# Reading a nanobody interface on mycothiol acetyltransferase

The target is a mycothiol acetyltransferase from Rhodobacterales, possibly one domain of it: MREIDEVTLRQFEARDLDWLVEAHAELYARTEGFDDSFAVLVSAILTDFVDHNDAIWERGWVAERNGWRLGSIFCVKSKDPLQAKLRLFLVQPEAQGLGLGRRLLETCMGFARDRGYAGMQLWTHESHAAACALYAAYGFELTDARPVRNFGVDLVEQTWKISF

The starting binder is a nanobody: EVQLQASGGGLVQAGGSLRLSCAASGSLSRNYVLAWYRQSPGKERELVAKSNSLSNTYADSVKGRFTISNDAAKNTVDLQMNSLKPEDTAVYYCNAVQVDRYDPPYTAKWVWGQGTQVTVSS

Predicted starting complex, target first:
């Protein structure tokens, strides 16, 4: 029995909020050197989602295996009602190399297409090379990049977009 | 618009308790995440506790000893610190962050309070 065959994708629920905040904070502190302000930012983003999401047009997913949470992805509305936005894409280290990132991305994009969005956009950091490669492989194009200093480090924030 | 002021610091013996307050000039809503940080001399600022609309969370070093609470009557978010240790000596800061769901994360508005000194003697 393959490990990936035991992974299920379910909808994000409010009970997942604190776990997802800590999962992002721990991963990015270890891999990118982000300071603790990142946890506060992710908490704010997820709190806003819990309080204001439009379930017809927006959805978050959590990947689980035997009750262990392994990853997430979110499709939310943008200011342009025809454009979806991808957020909070995470794959835990122990689940990397199993194709979970591809599966999460396909699920998120599929939801967006099924709802009738004309495209999708996202913000990421240049340093997230594996994610950027995955976005390019799925037809996203880099449309903007700007240097910023956030979370105690210097970063290049990027905007990626796809038309459906 | 929210403005913050941290207060309540002081000198206390190890094992003692202290209550810090973070007063907001505007309304604290469920859409703001409020956090307490501390900074010891020569060290980087670290997150101690944060509060959102669902729960409060704490750094491992203070878990079981520190508690966030809201005081709606005073329009404050307080940090109760019990069983204080000399290593808890620091300037304590409160912070709130507001995000715009339509804008990039780097546009988040960070509001800081002035710090309050906590000194724990051995």
């Amino acid at each position: 029995m393959r490990e990936i065959d035991e992974v299920t994708l379910r909808q994000f629920e409010a009970r997942d909020l604190d776990w997802l905040v800590e999962a992002h904070a721990e991963l990015y502190a270890r891999t990118e050197g982000f300071d603790d302000s990142f946890a506060v930012l992710v908490s704010a983003i997820l709190t806003d989602f819990v309080d204001h999401n439009d379930a017809i047009w927006e959805r978050g997913w959590v990947a689980e295996r035997n009750g262990w949470r392994l990853g997430s992805i979110f499709c939310v509305k943008s200011k342009d009602p025809l454009q979806a936005k991808l957020r909070l894409f995470l794959v835990q280290p122990e689940a990397q190399g199993l194709g979970l990132g591809r599966r999460l991305l396909e699920t998120c994009m599929g939801f967006a297409r099924d709802r009738g969005y004309a495209g999708m956009q996202l913000w990421t950091h240049e340093s997230h090379a594996a994610a950027c490669a995955l976005y390019a492989a799925y037809g996203f194009e880099l449309t903007d990049a700007r240097p910023v200093r956030n979370f105690g480090v210097d970063l290049v924030e990027q905007t990626w977009k796809i038309s459906f | 618009e929210v403005q913050l002021q941290a207060s309540g610091g002081g000198l206390v013996q190890a094992g003692g308790s202290l209550r810090l307050s973070c007063a907001a000039s505007g309304s604290l809503s469920r859409n703001y995440v409020l956090a307490w940080y501390r900074q010891s001399p020569g060290k980087e600022r670290e997150l101690v506790a944060k509060s959102n609309s669902l729960s409060n969370t704490y750094a491992d070093s203070v878990k079981g000893r520190f508690t966030i609470s809201n005081d709606a009557a005073k329009n404050t978010v307080d940090l109760q610190m019990n069983s204080l240790k000399p290593e808890d000596t620091a300037v304590y800061y409160c912070n709130a962050v507001q995000v715009d769901r339509y804008d990039p994360p780097y546009t988040a508005k960070w509001v800081w309070g002035q710090g309050t000194q906590v000194t724990v003697s051995s």

Numbering is sequential along each chain, with no antibody scheme. The site centres on a target helix running from Asp36 to His52, with exposed hydrophobic residues such as Val40 and acidic ones such as Asp48 and Asp51. The nanobody's CDR2 also reaches target Leu17 and Asp18, while CDR3 extends to the strands carrying Lys85 and Trp123. All structures here are computed, as is every verdict on whether binding rises, falls or holds.

## CDR2 and the aromatic at position 106

Trial 1 evaluates valine in place of Leu54 with tryptophan in place of Tyr106, and the resulting binder is predicted to be about as tight as the starting design, which remains the running best. In CDR2, the shorter valine keeps target Leu17 but gives up Ala14 and Val50. In CDR3, the larger ring adds target Trp123 to Arg146 and Glu157. The two effects may cancel.

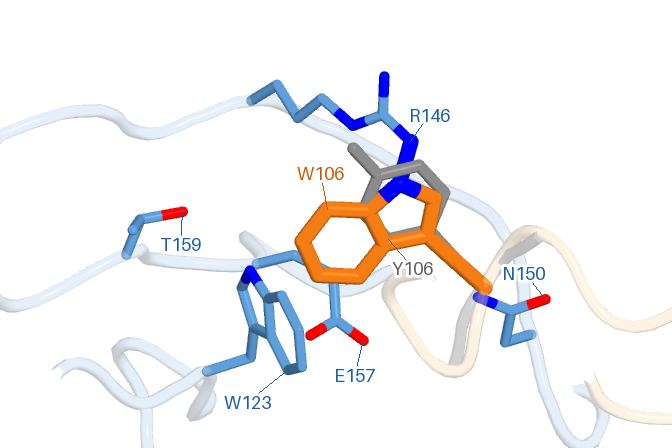
Tryptophan in place of Tyr106 near target Trp123, Arg146 and Glu157, with the old side chain gray, the new one orange and target residues blue. Here and below, any dashes link polar atoms that lie close in one sampled model; some don't hold up in repeat predictions, and the text doesn't count them.

In trial 2, one would expect the variant with arginine in place of Lys50, histidine in place of Asn52 and valine in place of Thr57 to bind more weakly than the running best, which stays. Binder Lys50 lies against target Val40 and Ser43, and Asn52 hydrogen-bonds to Ser43. Their bulkier replacements only graze the surface, suggesting a poorer fit against the helix. Position 57 has little contact either way.

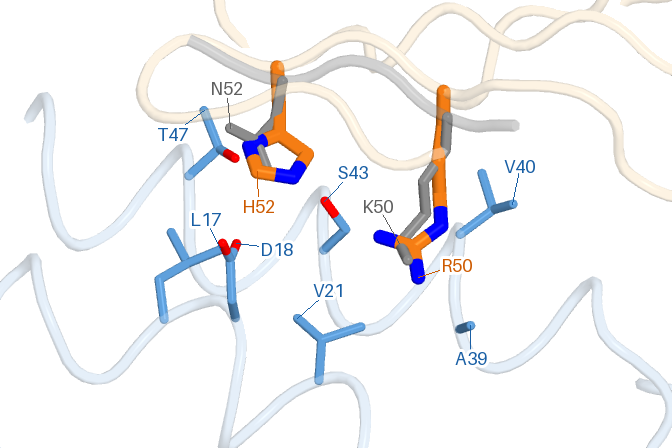
Histidine in place of Asn52 and arginine in place of Lys50, near target Asp18, Val40 and Ser43.

Trial 3 sets threonine in place of Asn52 and tryptophan in place of Tyr106 against the target: a predicted gain in affinity, and a new running best. The tryptophan again adds target Trp123, while the threonine loses the hydrogen bond to Ser43 and only brushes Ser43 and Thr47. Extra aromatic contact could help, but trial 1 has that too, so the contacts leave the gain unassigned.

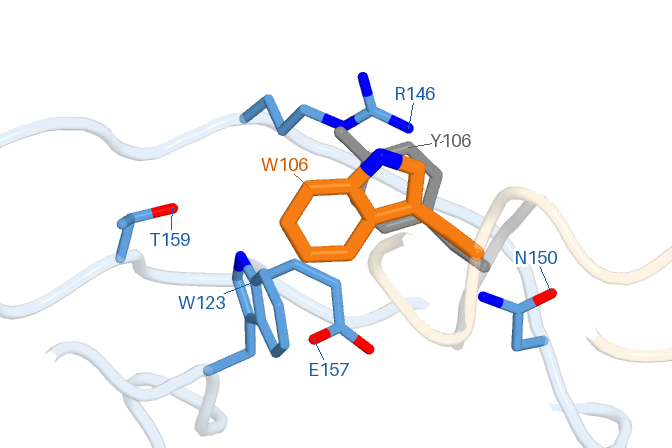
Tryptophan in place of Tyr106, beside target Trp123, Arg146 and Glu157.

Trial 4 tests asparagine in place of Tyr32 with valine in place of Leu54, and the result is modelled as a tighter binder, so both swaps carry forward. In CDR1, the tyrosine has no lasting contact, whereas asparagine settles against target Ala44. This time valine keeps both Leu17 and Val50 of the target, and binder Thr52 comes to rest on target Thr47. Smaller side chains may let the loops sit closer.

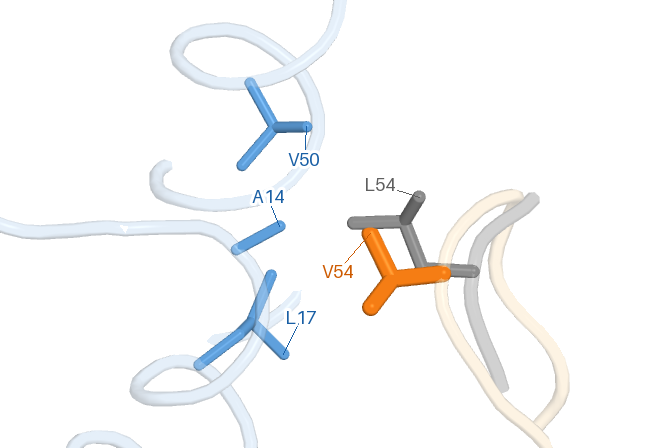
Valine in place of Leu54, by target Ala14, Leu17 and Val50.

## The central helix and its acidic end

With tyrosine in place of Val97 and leucine in place of Arg101, one would expect trial 5 to bind far more weakly than the running best, which stands. The tyrosine extends from target Val40 to Leu41 and Ala44. Leucine finds target Ile45 but cannot make arginine's salt bridges to Asp48 and Glu58. Removing a positive charge from this acidic patch is a plausible cost, though the bulky tyrosine may contribute.

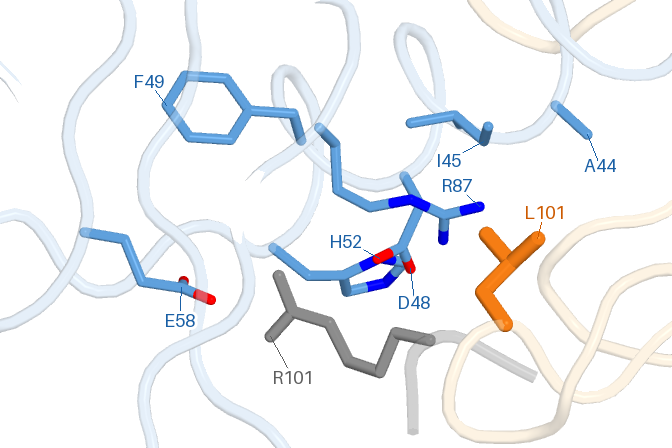
Leucine in place of Arg101, near target Ile45, Asp48, His52 and Glu58.

Trial 6 brings tyrosine in place of Thr52, proline in place of Asp103 and isoleucine in place of Pro105: a large predicted loss in affinity, so none is kept. Tyrosine trades target Thr47 for Ser43, proline removes a salt bridge to Lys79, and isoleucine moves from Trp123 to Ile45. The whole binder shifts, and its framework Leu47 loses a backbone hydrogen bond to target Asp36. Relocating a proline may well reshape CDR3.

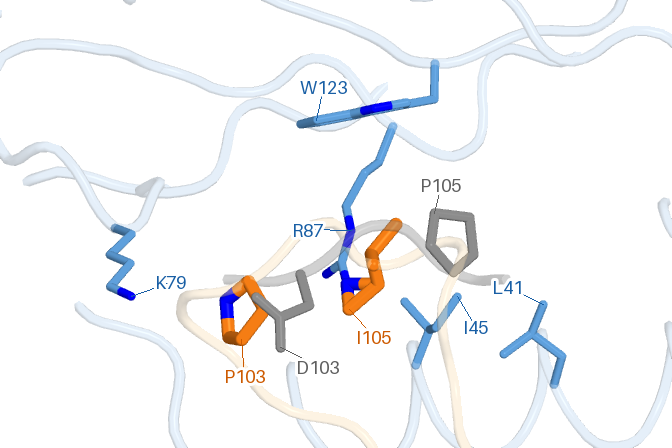
Isoleucine in place of Pro105 and proline in place of Asp103, near target Ile45, Lys79 and Trp123.

Trial 7 evaluates methionine in place of Asn32, lysine in place of Ser53 and aspartate in place of Val54, and the binder is predicted to be far looser. The running best is unchanged. Lysine replaces serine's hydrogen bond to target Asp51 with a salt bridge, but methionine loses Ala44, and aspartate leaves Leu17 and hardly reaches Val50. A carboxylate is probably a poor match for that hydrophobic patch.

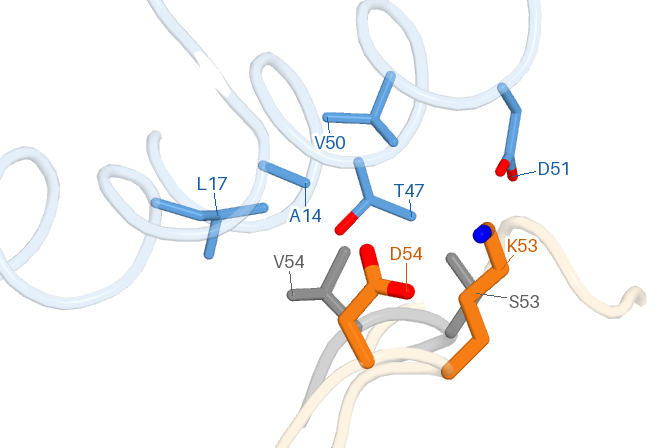
Aspartate in place of Val54 and lysine in place of Ser53, near target Leu17, Val50 and Asp51.

For trial 8, one would expect isoleucine in place of Thr52 with phenylalanine in place of Tyr102 to bind far more weakly, and both are dropped. Phenylalanine preserves the ring's contacts with target Lys77, Ser78 and Lys79. Isoleucine turns from target Thr47 to Val21, while binder Asn32 and Leu47 lose contacts along the helix. That points tentatively to position 52, although each swap removes a hydroxyl.

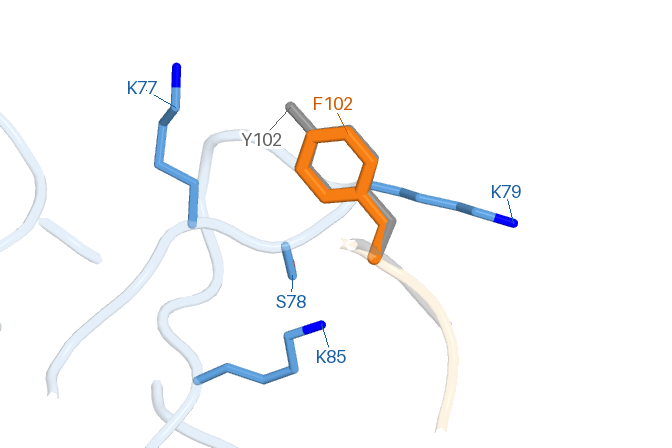
Phenylalanine in place of Tyr102, beside target Lys77, Ser78, Lys79 and Lys85.

## The CDR3 tip and the CDR2 edge

Trial 9 puts leucine in place of Val54, glycine in place of Pro104 and tyrosine in place of Trp106: a computed loss in affinity, leaving the running best as it is. Leucine touches the same target residues as valine. Glycine largely gives up proline's contact with target Trp123, and tyrosine leaves Trp123 for Leu41, Phe151 and a hydrogen bond to His125. Lost packing and a floppier loop could outweigh that bond.

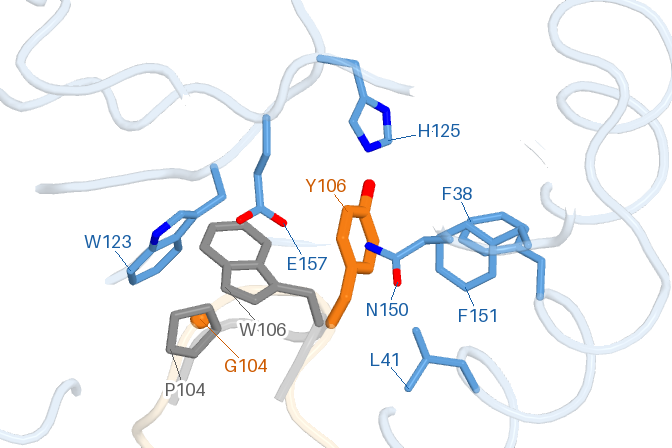
Tyrosine in place of Trp106 and glycine in place of Pro104, near target Leu41, Trp123, His125 and Phe151.

Trial 10 tests valine in place of Ser53 with serine in place of Thr57, giving a binder modelled as far looser, which is set aside. Binder Ser53 hydrogen-bonds to target Asp51, something valine's side chain cannot do. Thr57 only skims target Asp18 to begin with, so the lost hydrogen bond is the likelier cause.

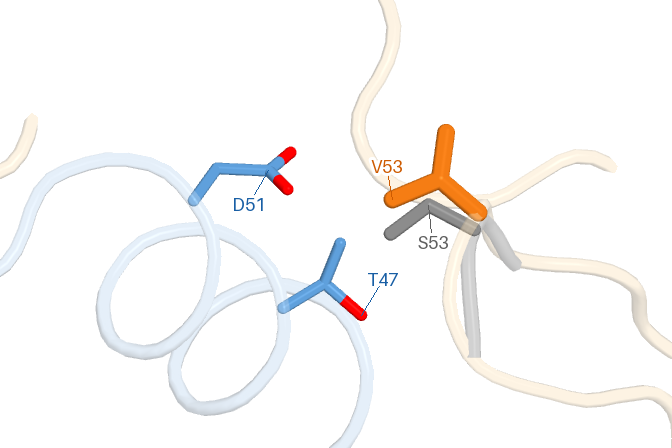
Valine in place of Ser53, next to target Thr47 and Asp51.

In trial 11, one would expect valine in place of Thr52 with phenylalanine in place of Trp106 to bind far more weakly, and the running best holds. Phenylalanine keeps target Trp123 and Glu157, exchanging Arg146 for His125 and Phe151. Valine moves from target Thr47 to Val21 and Val40, the binder shifts, and CDR1 loses some of its helix contacts. Valine is nearly threonine's shape, so polarity may matter at 52, though the ring swap clouds this.

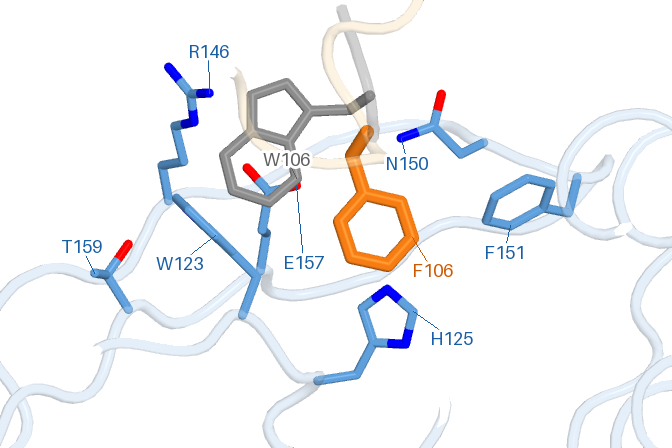
Phenylalanine in place of Trp106, among target Trp123, His125, Phe151 and Glu157.

Trial 12 combines arginine in place of Gln98, lysine in place of Arg101 and glycine in place of Pro105: a predicted gain in affinity, making this the running best. Position 98 has no steady target contact before or after. Lysine keeps the salt bridge to target Glu58, loses the one to Asp48, and sits near the like-charged Lys77. Glycine gives up Trp123 but makes a backbone hydrogen bond to target Arg87. Binder Asp103 gains another to Lys85, and Trp106 relocates toward target Phe38. The flexible glycine may allow this rearrangement, but no variant isolates it.

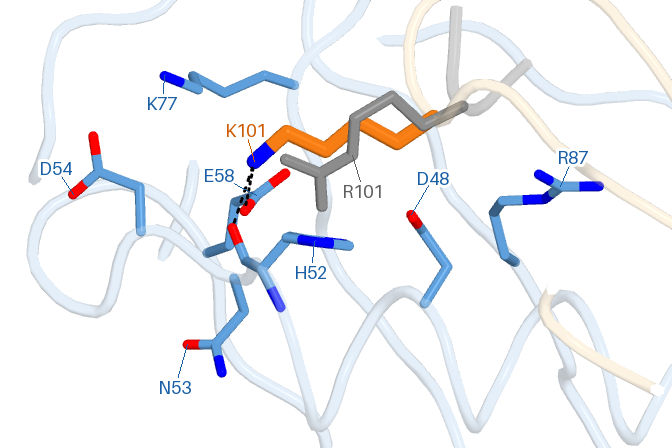
Lysine in place of Arg101, near target Asp48, His52, Glu58 and Lys77.

## CDR1 and the flanks of CDR3

Trial 13 evaluates valine in place of Asn32 with valine in place of Trp110, and the binder is computed to be far looser, so neither is kept. Position 32 still meets target Ala44 and Thr47. At 110, tryptophan covers target Ser37, Val40 and Leu41, while valine makes no lasting contact. Uncovering that largely hydrophobic stretch probably explains the loss.

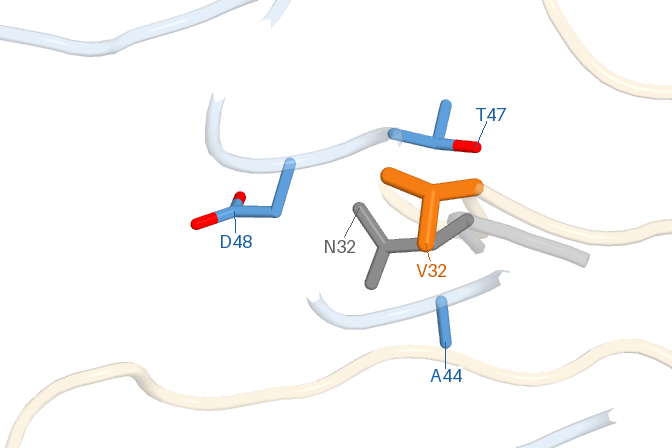
Valine in place of Asn32, by target Ala44, Thr47 and Asp48.

With serine in place of Tyr102 and histidine in place of Trp110, one would expect trial 14 to bind more weakly than the running best, which stays. Serine loses the ring's contacts with target Lys77 through Lys79. Histidine keeps Ser37 and hydrogen-bonds to Asp35, but leaves Val40 and Leu41. The binder docks differently, suggesting that one or both large rings help position it.

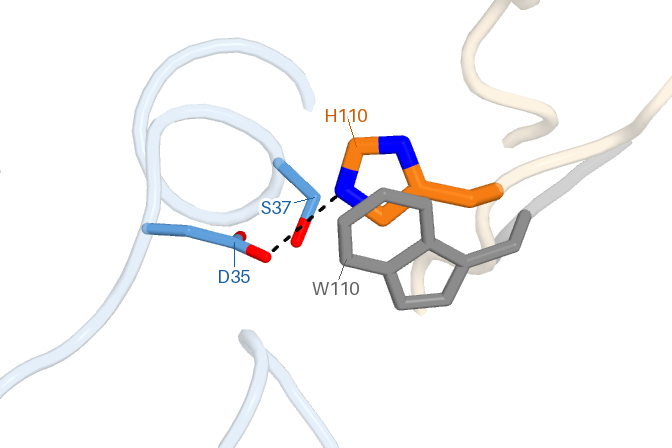
Histidine in place of Trp110 near target Asp35 and Ser37, with the old binder laid onto the new pose.

Trial 15 has serine in place of Ala35 and leucine in place of Val99: a modelled loss in affinity, and neither swap carries forward. Serine just reaches target Val40, and leucine meets the same Ala44, Ile45 and Asp48 as valine. However, binder Lys101 loses its salt bridge to target Glu58, perhaps because the longer leucine nudges the loop.

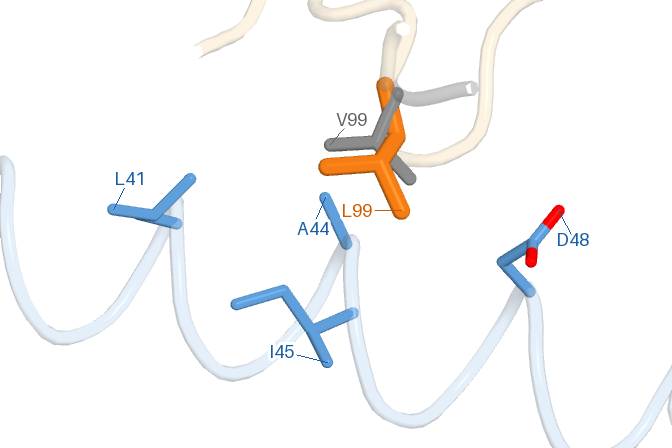
Leucine in place of Val99, against target Ala44, Ile45 and Asp48.

Trial 16 tests glycine in place of Arg30 with arginine in place of Lys101, and the binder is predicted to be about as tight as the running best, which is retained. Position 30 has no steady contact in either form. Arginine keeps target Glu58 and restores the salt bridge to Asp48, but loses the hydrogen bond to the His52 backbone. Either positive side chain seems acceptable.

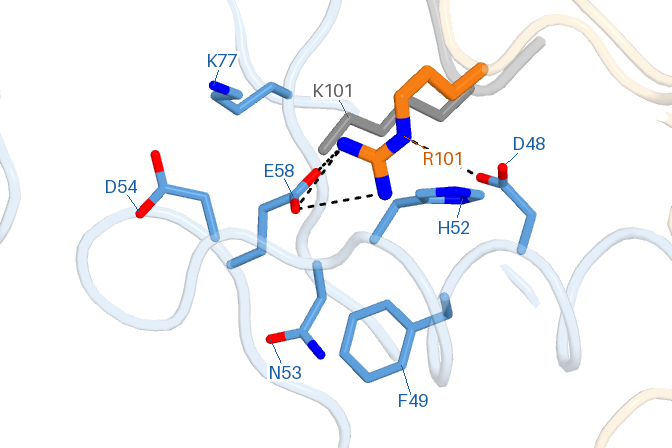
Arginine in place of Lys101, near target Asp48, His52, Glu58 and Lys77.

## The whole interface

The best design overall comes from trial 12: EVQLQASGGGLVQAGGSLRLSCAASGSLSRNNVLAWYRQSPGKERELVAKSTSVSNTYADSVKGRFTISNDAAKNTVDLQMNSLKPEDTAVYYCNAVRVDKYDPGWTAKWVWGQGTQVTVSS

It carries Asn32, Thr52, Val54, Arg98, Lys101, Gly105 and Trp106. Its interface is modelled with confidence, and it is predicted to bind far better than the start.

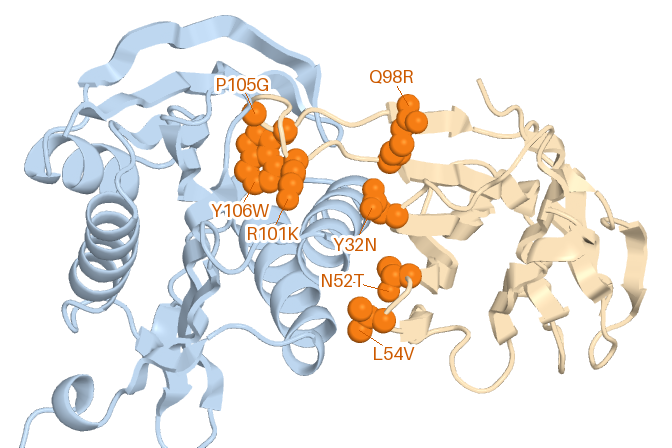
The final complex, with the target pale blue, the binder pale orange and side chains that differ from the start as orange spheres.

Since every trial combines swaps, the preferences at individual positions are inferences. The predictions favor hydrophobic cover for the central helix, from binder Val33, Leu47, Val97, Val99 and the large ring of Trp110. In CDR2, they favor small, polar threonine at 52, a hydrogen-bond donor at 53 for target Asp51, and an aliphatic residue at 54 for target Leu17 and Val50.

In CDR3, they favor lysine or arginine at 101 for target Glu58, a tyrosine ring at 102, and Pro104 against target Trp123. The favored loop also has Gly105 bonding through its backbone to target Arg87, and Trp106 lying against target Phe38, Leu41, Ile45 and Leu88. The predictions argue against bulky or purely hydrophobic side chains at 52, a negative charge at 54, loss of the charge at 101, and smaller residues at 110.